Designing a minibinder against an isochorismatase-like domain-containing protein

The starting design was an 88-residue minibinder that laid one strand along a strand of its target, an isochorismatase-like domain-containing protein, and rested a helix alongside. All structures and binding effects here were computed, and experiments might show something different.

Target sequence: MKHFPNSFRETGLKALLDEQSIEEVVIIGAMSHMCIDATSRAASDFGYKTTIIHDACATMDLEFEGATVPASQVHATIMAALAFAYGTVTTTEHYIG

Starting design: ENPPPRSKKAILIVVGDGFPEGVDDDDFIRFVKRMFEIIEYLMKRYDDDKDAFFVVVFDGFDYGDPFDDLFAAFFSFEIFIEFFRFFF

Backbone model:
């Protein structure tokens, strides 16, 4: 395994953020179901105030047991899960508002 | 209204190695557009305040690459734009 979807796992990321006294993180990128999901949960668990700007995230279709789950449904499911317990899920327009 | 500027933020731009090949073109274009809008907003609002910190997390999947966990911090909008153009 080359590296982990969790951007904090076995990296210098947490040390870098703490060295700079970062209190909150804003997360964008790809893929919503993988690196975004893992990194968002880790940031929240470490105690950072966590914001995910969901329209600045992207993902792909997934297959499970022969069925295709469209990227839009993959994305919505992950964002709903993050919003329940891990952070604020918002849009670019609302964030810059 | 905006919260007080004493809170330091980091923008984590997480890009997996399989991106953008697995992502629909329209979704990729939307991501890039929104990313620049957010960065421009934060650079304008916090650049004079020094309350924003930019971190790019690039997840390399190339086995044995010493920069597999490489991430970068940028305080300059111009440097970040040149970095982004190089990769995308």
């Amino acid at each position: 395994m080359k590296h982990f979807p969790n951007s904090f796992r076995e990296t210098g990321l947490k040390a870098l953020l703490d060295e700079q006294s970062i209190e909150e993180v804003v997360i964008i990128g790809a893929m919503s179901h993988m690196c975004i999901d893992a990194t968002s949960r880790a940031a929240s668990d470490f105690g950072y105030k966590t914001t995910i700007i969901h329209d600045a995230c992207a993902t792909m279709d997934l297959e499970f047991e022969g069925a295709t789950v469209p990227a839009s449904q993959v994305h919505a499911t992950i964002m709903a899960a993050l919003a329940f317990a891990y952070g604020t899920v918002t849009t670019t327009e609302h964030y810059i508002g | 209204e905006n919260p007080p500027p004493r809170s330091k933020k980091a923008i984590l731009i997480v890009v997996g190695d399989g991106f953008p090949e697995g992502v629909d073109d329209d979704d990729f274009i939307r991501f890039v557009k929104r990313m620049f809008e957010i960065i421009e907003y934060l650079m304008k609002r916090y650049d004079d305040d020094k309350d924003a910190f930019f971190v790019v997390v690039f997840d390399g999947f190339d086995y044995g690459d010493p920069f597999d966990d490489l991430f970068a911090a940028f305080f300059s909008f111009e440097i970040f734009i040149e970095f982004f153009r190089f990769f995308f």

Binder Ala10, Leu12 and Val14 formed backbone hydrogen bonds along the target from Glu24 to Ala30. On the binder's first helix, Phe31 and Met35 covered target Ile28, Arg30 and Arg34 engaged the target loop around Asp55, and Tyr41 and Leu42 met the target's last helix. This design was the first parent sequence, replaced only when a trial improved on it.

1. Tyrosine in place of Arg6 came with serine in place of Lys8. Arg6 had no steady partner, while Lys8 touched target Ile22 and bonded to the backbone of target Gln20, Glu23 and Glu24. Predicted affinity hardly changed, so the parent sequence stayed. Tyr6 grazed target Glu23 and Ser8 lost the lysine's contacts, but the binder shifted and its Asp17 gained a salt bridge to target Lys2, perhaps compensating.

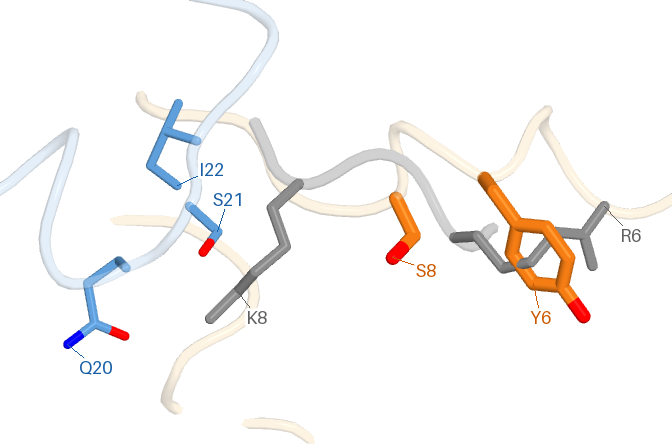
Ser8 and Tyr6 with target Gln20, Ser21 and Ile22, showing old side chains in gray, new ones in orange and target residues in blue. These views use one predicted model apiece and draw its polar contacts as dashes; the text goes by what most predictions agree on, which may be fewer bonds.

2. This trial put histidine in place of Lys8, methionine in place of Leu12 and lysine in place of Tyr41. Lys8 had lain against target Ile22, Leu12 against target Leu13, Val25 and Ile27, and Tyr41 against target Tyr95 and Ile96. The set was predicted to destabilize the complex and was dropped. Met12 traded target Leu13 and Ile27 for Phe8, His8 left target Ile22, and Lys41 left target Tyr95. Binder Arg30 also lost its hydrogen bonds, so both poorer packing and lost polar contacts may have contributed.

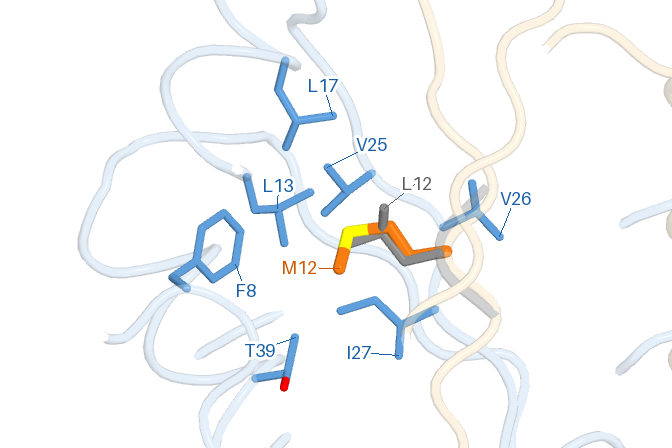
Methionine in place of Leu12, with target Phe8, Leu13, Val25 and Ile27.

3. Leucine in place of Val55, a second-strand residue that brushed target Leu13, accompanied glutamate in place of Gly60, a loop residue without steady contacts. The pair was expected to make little difference and was not kept. Leu55 found no partner, and Glu60 leaned on target Lys2 without forming a salt bridge, apparently too little to matter.

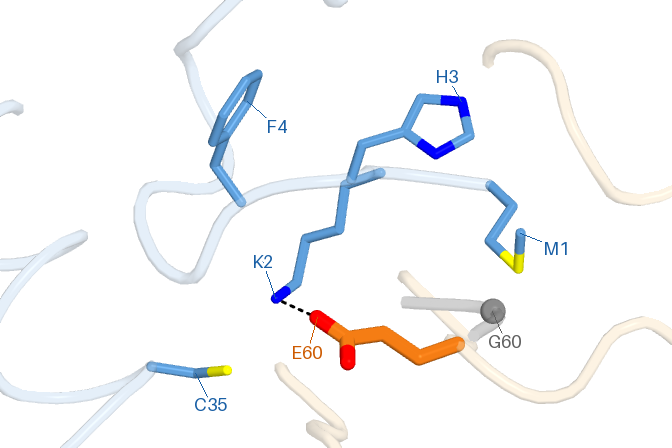
Glutamate in place of Gly60, with target Lys2, His3 and Phe4.

4. Next came histidine in place of Asn2, which had no lasting contact, and alanine in place of Ile11, which grazed target Val26. Predicted affinity increased, and this became the parent sequence. His2 stayed free, but Ala11 touched target Ile22 and took over Ala10's backbone bonds to target Glu24 and Val26. The strand had slipped by one residue, and binder Asp17 gained a salt bridge to target Lys2. The small alanine plausibly allowed this pairing, although it was not tested alone.

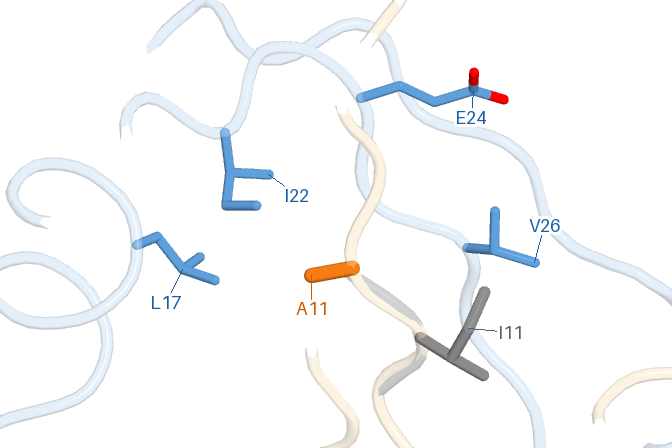
Alanine in place of Ile11, with target Ile22, Glu24 and Val26.

5. The mutations were tyrosine in place of Phe19, isoleucine in place of Val23 and isoleucine in place of Phe58. Loop residue Phe19 had touched target Gly29 and Ala30, Val23 target Thr59, and second-strand Phe58 target Lys2, Ser7 and Leu13. Predicted affinity held level, and none was retained. Tyr19 disengaged, Ile23 moved to target Ala58, and Ile58 kept the same partners, suggesting that position 58 did not require a ring.

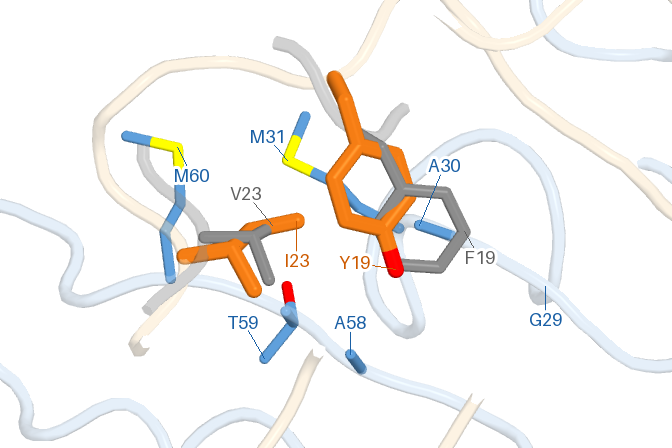
The Ile23 and Tyr19 mutations, with target Gly29, Ala30, Ala58 and Thr59.

6. Serine in place of Phe61 altered a loop position with no steady target contact. It was expected neither to help nor to hurt, and the parent sequence stood. Serine made no contact either, which probably explains why such different side chains were interchangeable.

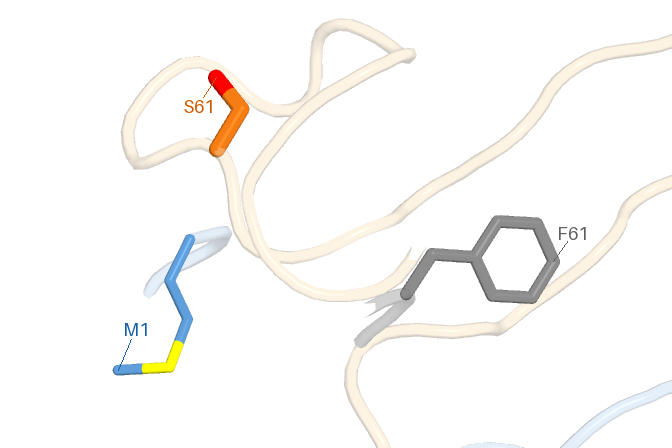
Serine in place of Phe61, with target Met1 and the old binder overlaid on the new pose.

7. Histidine in place of Tyr41 changed the ring lying against target Tyr95 and Ile96. The complex was predicted to be about as stable as before, so tyrosine stayed. His41 kept both contacts and added a hydrogen bond to the backbone of target Ile96. Such bonds compete with water, which may explain the lack of gain.

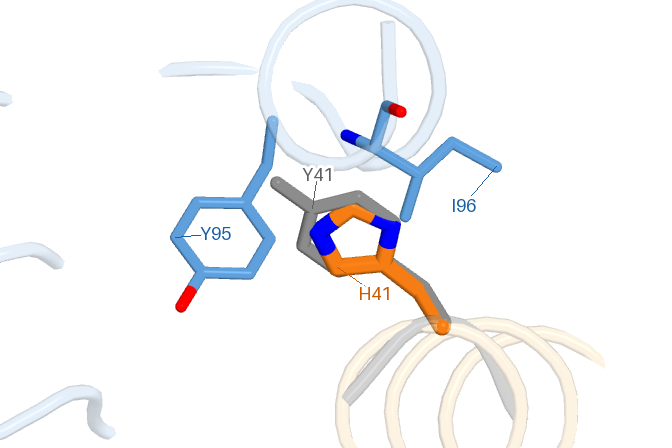
Histidine in place of Tyr41, with target Tyr95 and Ile96.

8. This trial combined leucine in place of Ala10, isoleucine in place of Val23 and methionine in place of Pro66. Ala10 had touched target Glu24 and Val23 target Thr59, while Pro66, in the second helix, had no partner. The combination was predicted to stabilize the complex and became the parent sequence. Leu10 additionally reached target Val26, Ile23 added target Ala58, and Met66 remained free. Extra hydrophobic contact was a likely reason, though no single mutation could be credited.

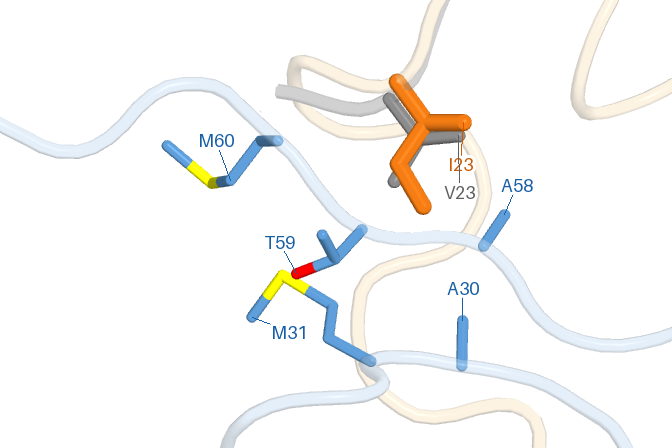
Isoleucine in place of Val23, with target Ala58, Thr59 and Met60.

9. Asparagine in place of Phe19 and arginine in place of Ile23 came with leucine in place of Phe53. Phe19 had covered target Gly29 and Ala30, and Ile23 target Ala58 and Thr59, while second-strand Phe53 now lacked steady contacts. Predicted affinity decreased sharply, and the set was discarded. Leu53 met target Leu16, Gln20 and Ile22, but Asn19 and Arg23 only skimmed the surface, and binder Arg30 lost its hydrogen bonds. A more polar loop may have unsettled the neighboring helix.

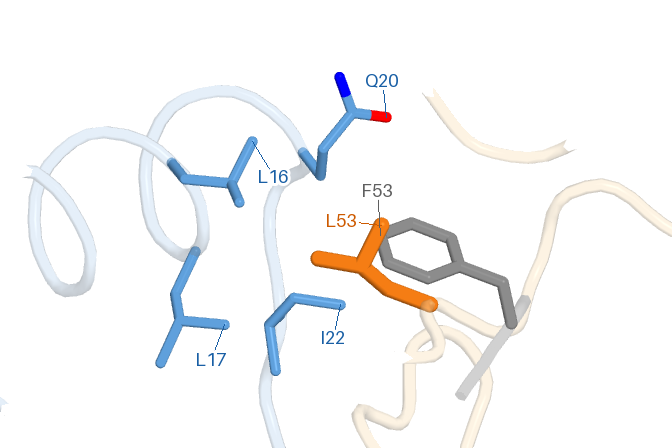
Leucine in place of Phe53, with target Leu16, Gln20 and Ile22 and the old binder overlaid on the new pose.

10. Isoleucine in place of Leu10 joined tyrosine in place of Arg30 and glutamine in place of Glu37. Leu10 had touched target Glu24 and Val26, Arg30 had bonded to the backbone of target Asp55 and Cys57, and Glu37 had brushed target Thr92 and Ile96. These mutations were expected to hurt and were dropped. Gln37 settled against target Thr92, but Ile10 lost target Val26 and Tyr30 merely grazed target Asp55. Tyrosine probably could not replace arginine's ability to donate hydrogen bonds to several backbone carbonyls.

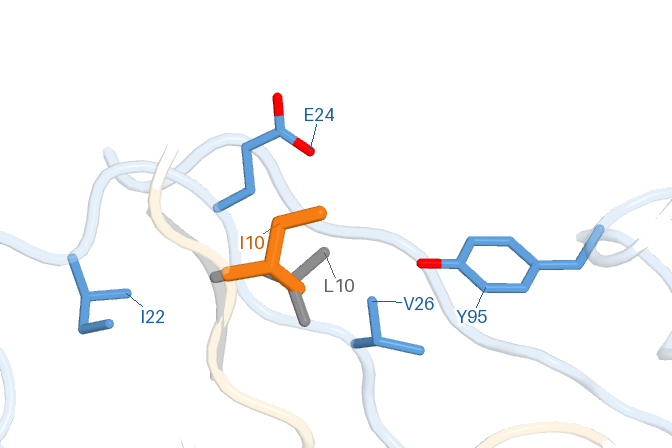
Isoleucine in place of Leu10, with target Glu24, Val26 and Tyr95.

11. Isoleucine in place of Val15 was paired with lysine in place of Asp68. Val15, on the first strand, had touched target Cys35 and Ile36, while Asp68, on the second helix, scarcely reached target Met1. Predicted affinity was essentially unchanged, and neither was kept. Ile15 preserved the valine's contacts and added target Thr39, while Lys68 had no partner. The site seemed to accept an extra carbon without needing it.

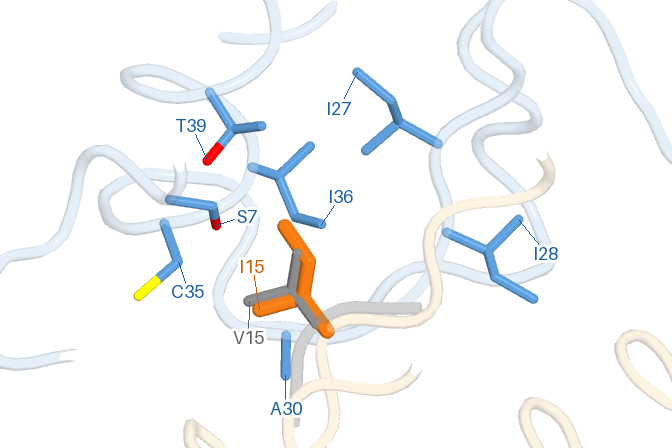
Isoleucine in place of Val15, with target Cys35, Ile36 and Thr39.

12. Arginine in place of Phe54 changed a second-strand residue with no lasting target contact. The mutation was expected to help and entered the parent sequence. Arg54 hydrogen-bonded to target Gln20. Elsewhere, binder Arg6 gained a salt bridge to target Glu23, the backbone of binder Lys9 bonded to the same glutamate, and binder Pro20 reached target Met60. The long polar side chain probably helped both directly and by subtly reseating the binder.

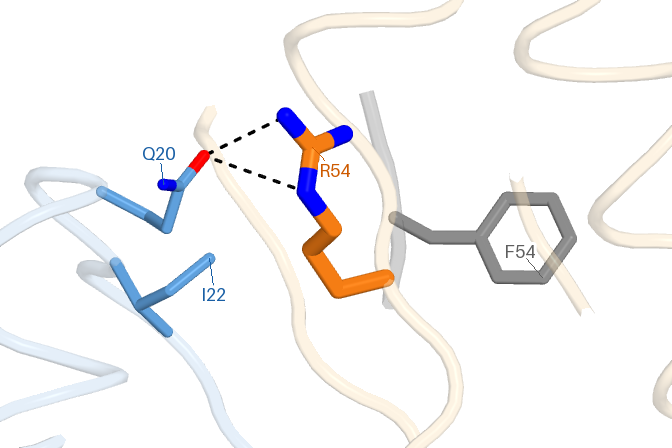
Arginine in place of Phe54, with target Gln20 and Ile22.

13. Methionine in place of Phe31, which had covered target Ile28 and Gly29, came with isoleucine in place of Gly64, a second-helix residue without contacts. Predicted affinity decreased, so the parent sequence remained. Met31 spread over target Gly29, Ala30 and Ala56 through Ala58 but left Ile28, and binder Ile64 found no partner. The recent gains at binder Arg6, Lys9 and Pro20 vanished. Touching more residues may have been a poor exchange for a rigid ring on target Ile28.

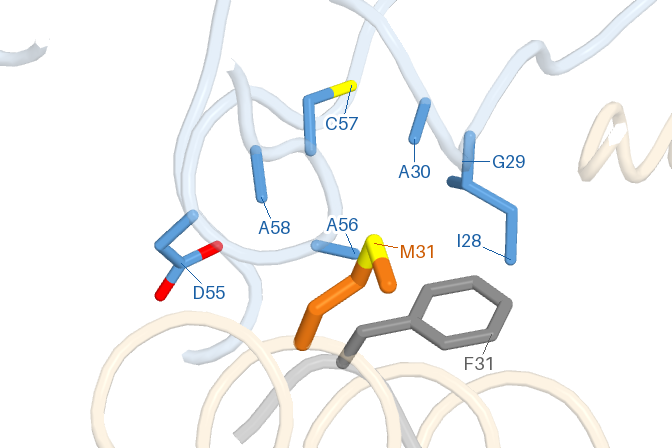
Methionine in place of Phe31, with target Ile28, Gly29 and Ala56.

14. This trial put asparagine in place of Arg6, the salt-bridge partner of target Glu23, and aspartate in place of Phe19, which lay on target Gly29 and Ala30. The pair was predicted to destabilize the complex and was set aside. Neither new residue held a contact, and binder Pro20 left target Met31 and Met60. Losing the salt bridge and loop packing likely outweighed new contacts elsewhere.

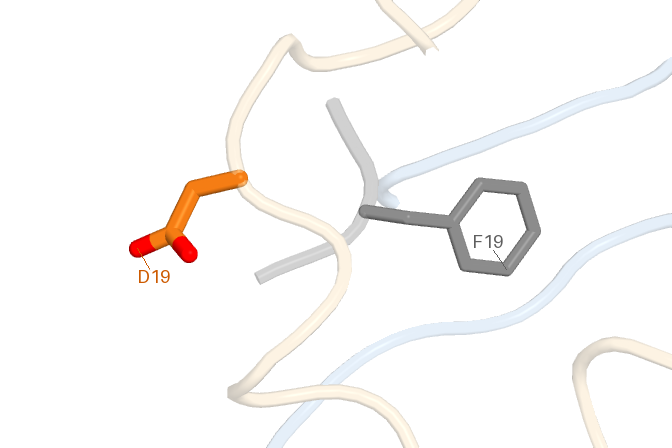
Aspartate in place of Phe19, with the old binder overlaid on the new pose and no target residue near enough to draw.

15. Tryptophan in place of Ala11, which had touched target Ile22, accompanied leucine in place of Phe58, which had spanned target Lys2, Ser7, Thr11 and Leu13. Together they were expected to hurt, and neither was adopted. Trp11 kept the strand pairing and added target Leu16, Leu17 and Gln20, whereas Leu58 retained only target Ser7. Binder Arg6 lost its salt bridge. Bulk at position 11, lost packing at 58, or both could have been responsible.

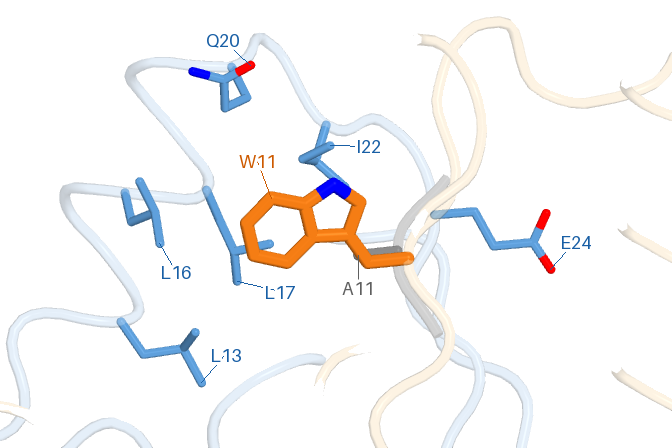
Tryptophan in place of Ala11, with target Leu16, Leu17, Gln20 and Ile22.

16. Tyrosine in place of Lys8 came with glutamate in place of Lys9. Lys8 had rested on target Glu23 and Glu24, and Lys9 on target Ser21 and Ile22. A decrease in affinity was predicted, leaving the parent sequence in place. Tyr8 disengaged, Glu9 kept only its backbone pairing, and binder Arg6 lost its salt bridge. Making this loop less positive probably suited the target's glutamates poorly.

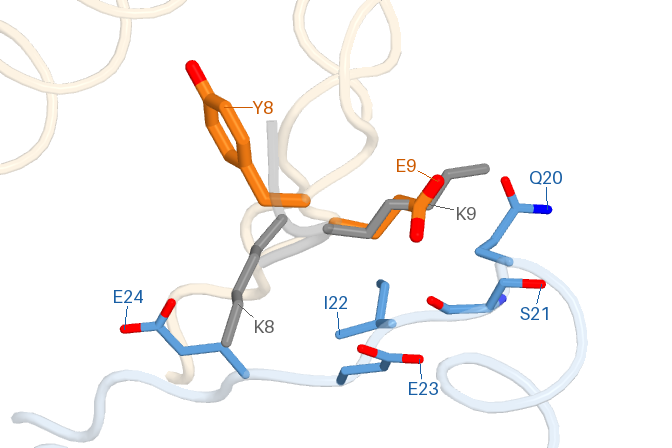
The Glu9 and Tyr8 mutations, with target Gln20 through Glu24.

The best design was that of trial 12, carrying His2, Leu10, Ala11, Ile23, Arg54 and Met66. Its predicted affinity was far higher than the starting design's, and its interface was modelled with confidence.

Final design: EHPPPRSKKLALIVVGDGFPEGIDDDDFIRFVKRMFEIIEYLMKRYDDDKDAFRVVVFDGFDYGDMFDDLFAAFFSFEIFIEFFRFFF

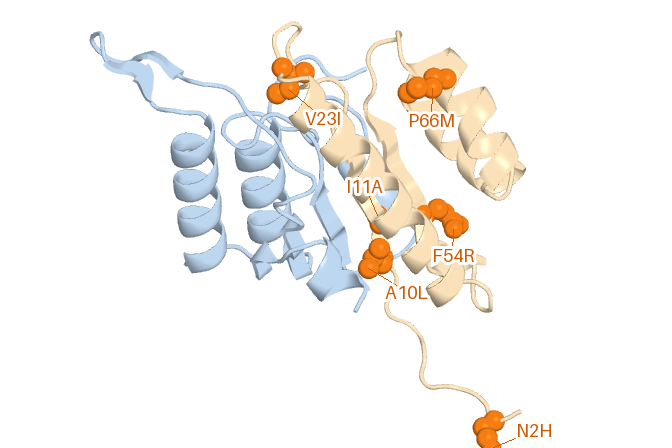
The whole final complex, with the target pale blue, the binder pale orange and side chains that differ from the start as orange spheres.

The predictions favored a binder strand paired with the target from Glu23 to Ala30, with small Ala11 among hydrophobic residues at 10 and 12 through 15. On the binder's helix, they favored Phe31 and Met35 over target Ile28, Arg30 and Arg34 at the target's Asp55 loop, and Ile38, Leu42 and a ring at 41 against the target's last helix. Around this core, they favored basic residues at binder positions 6, 8 and 9 near the target's glutamates, Arg54 by target Gln20, and phenylalanine or isoleucine at binder position 58. They disfavored asparagine or aspartate at 19, arginine at 23, glutamate at 9, tryptophan at 11, tyrosine at 30 and methionine at 31, although each of these was tried only alongside other mutations.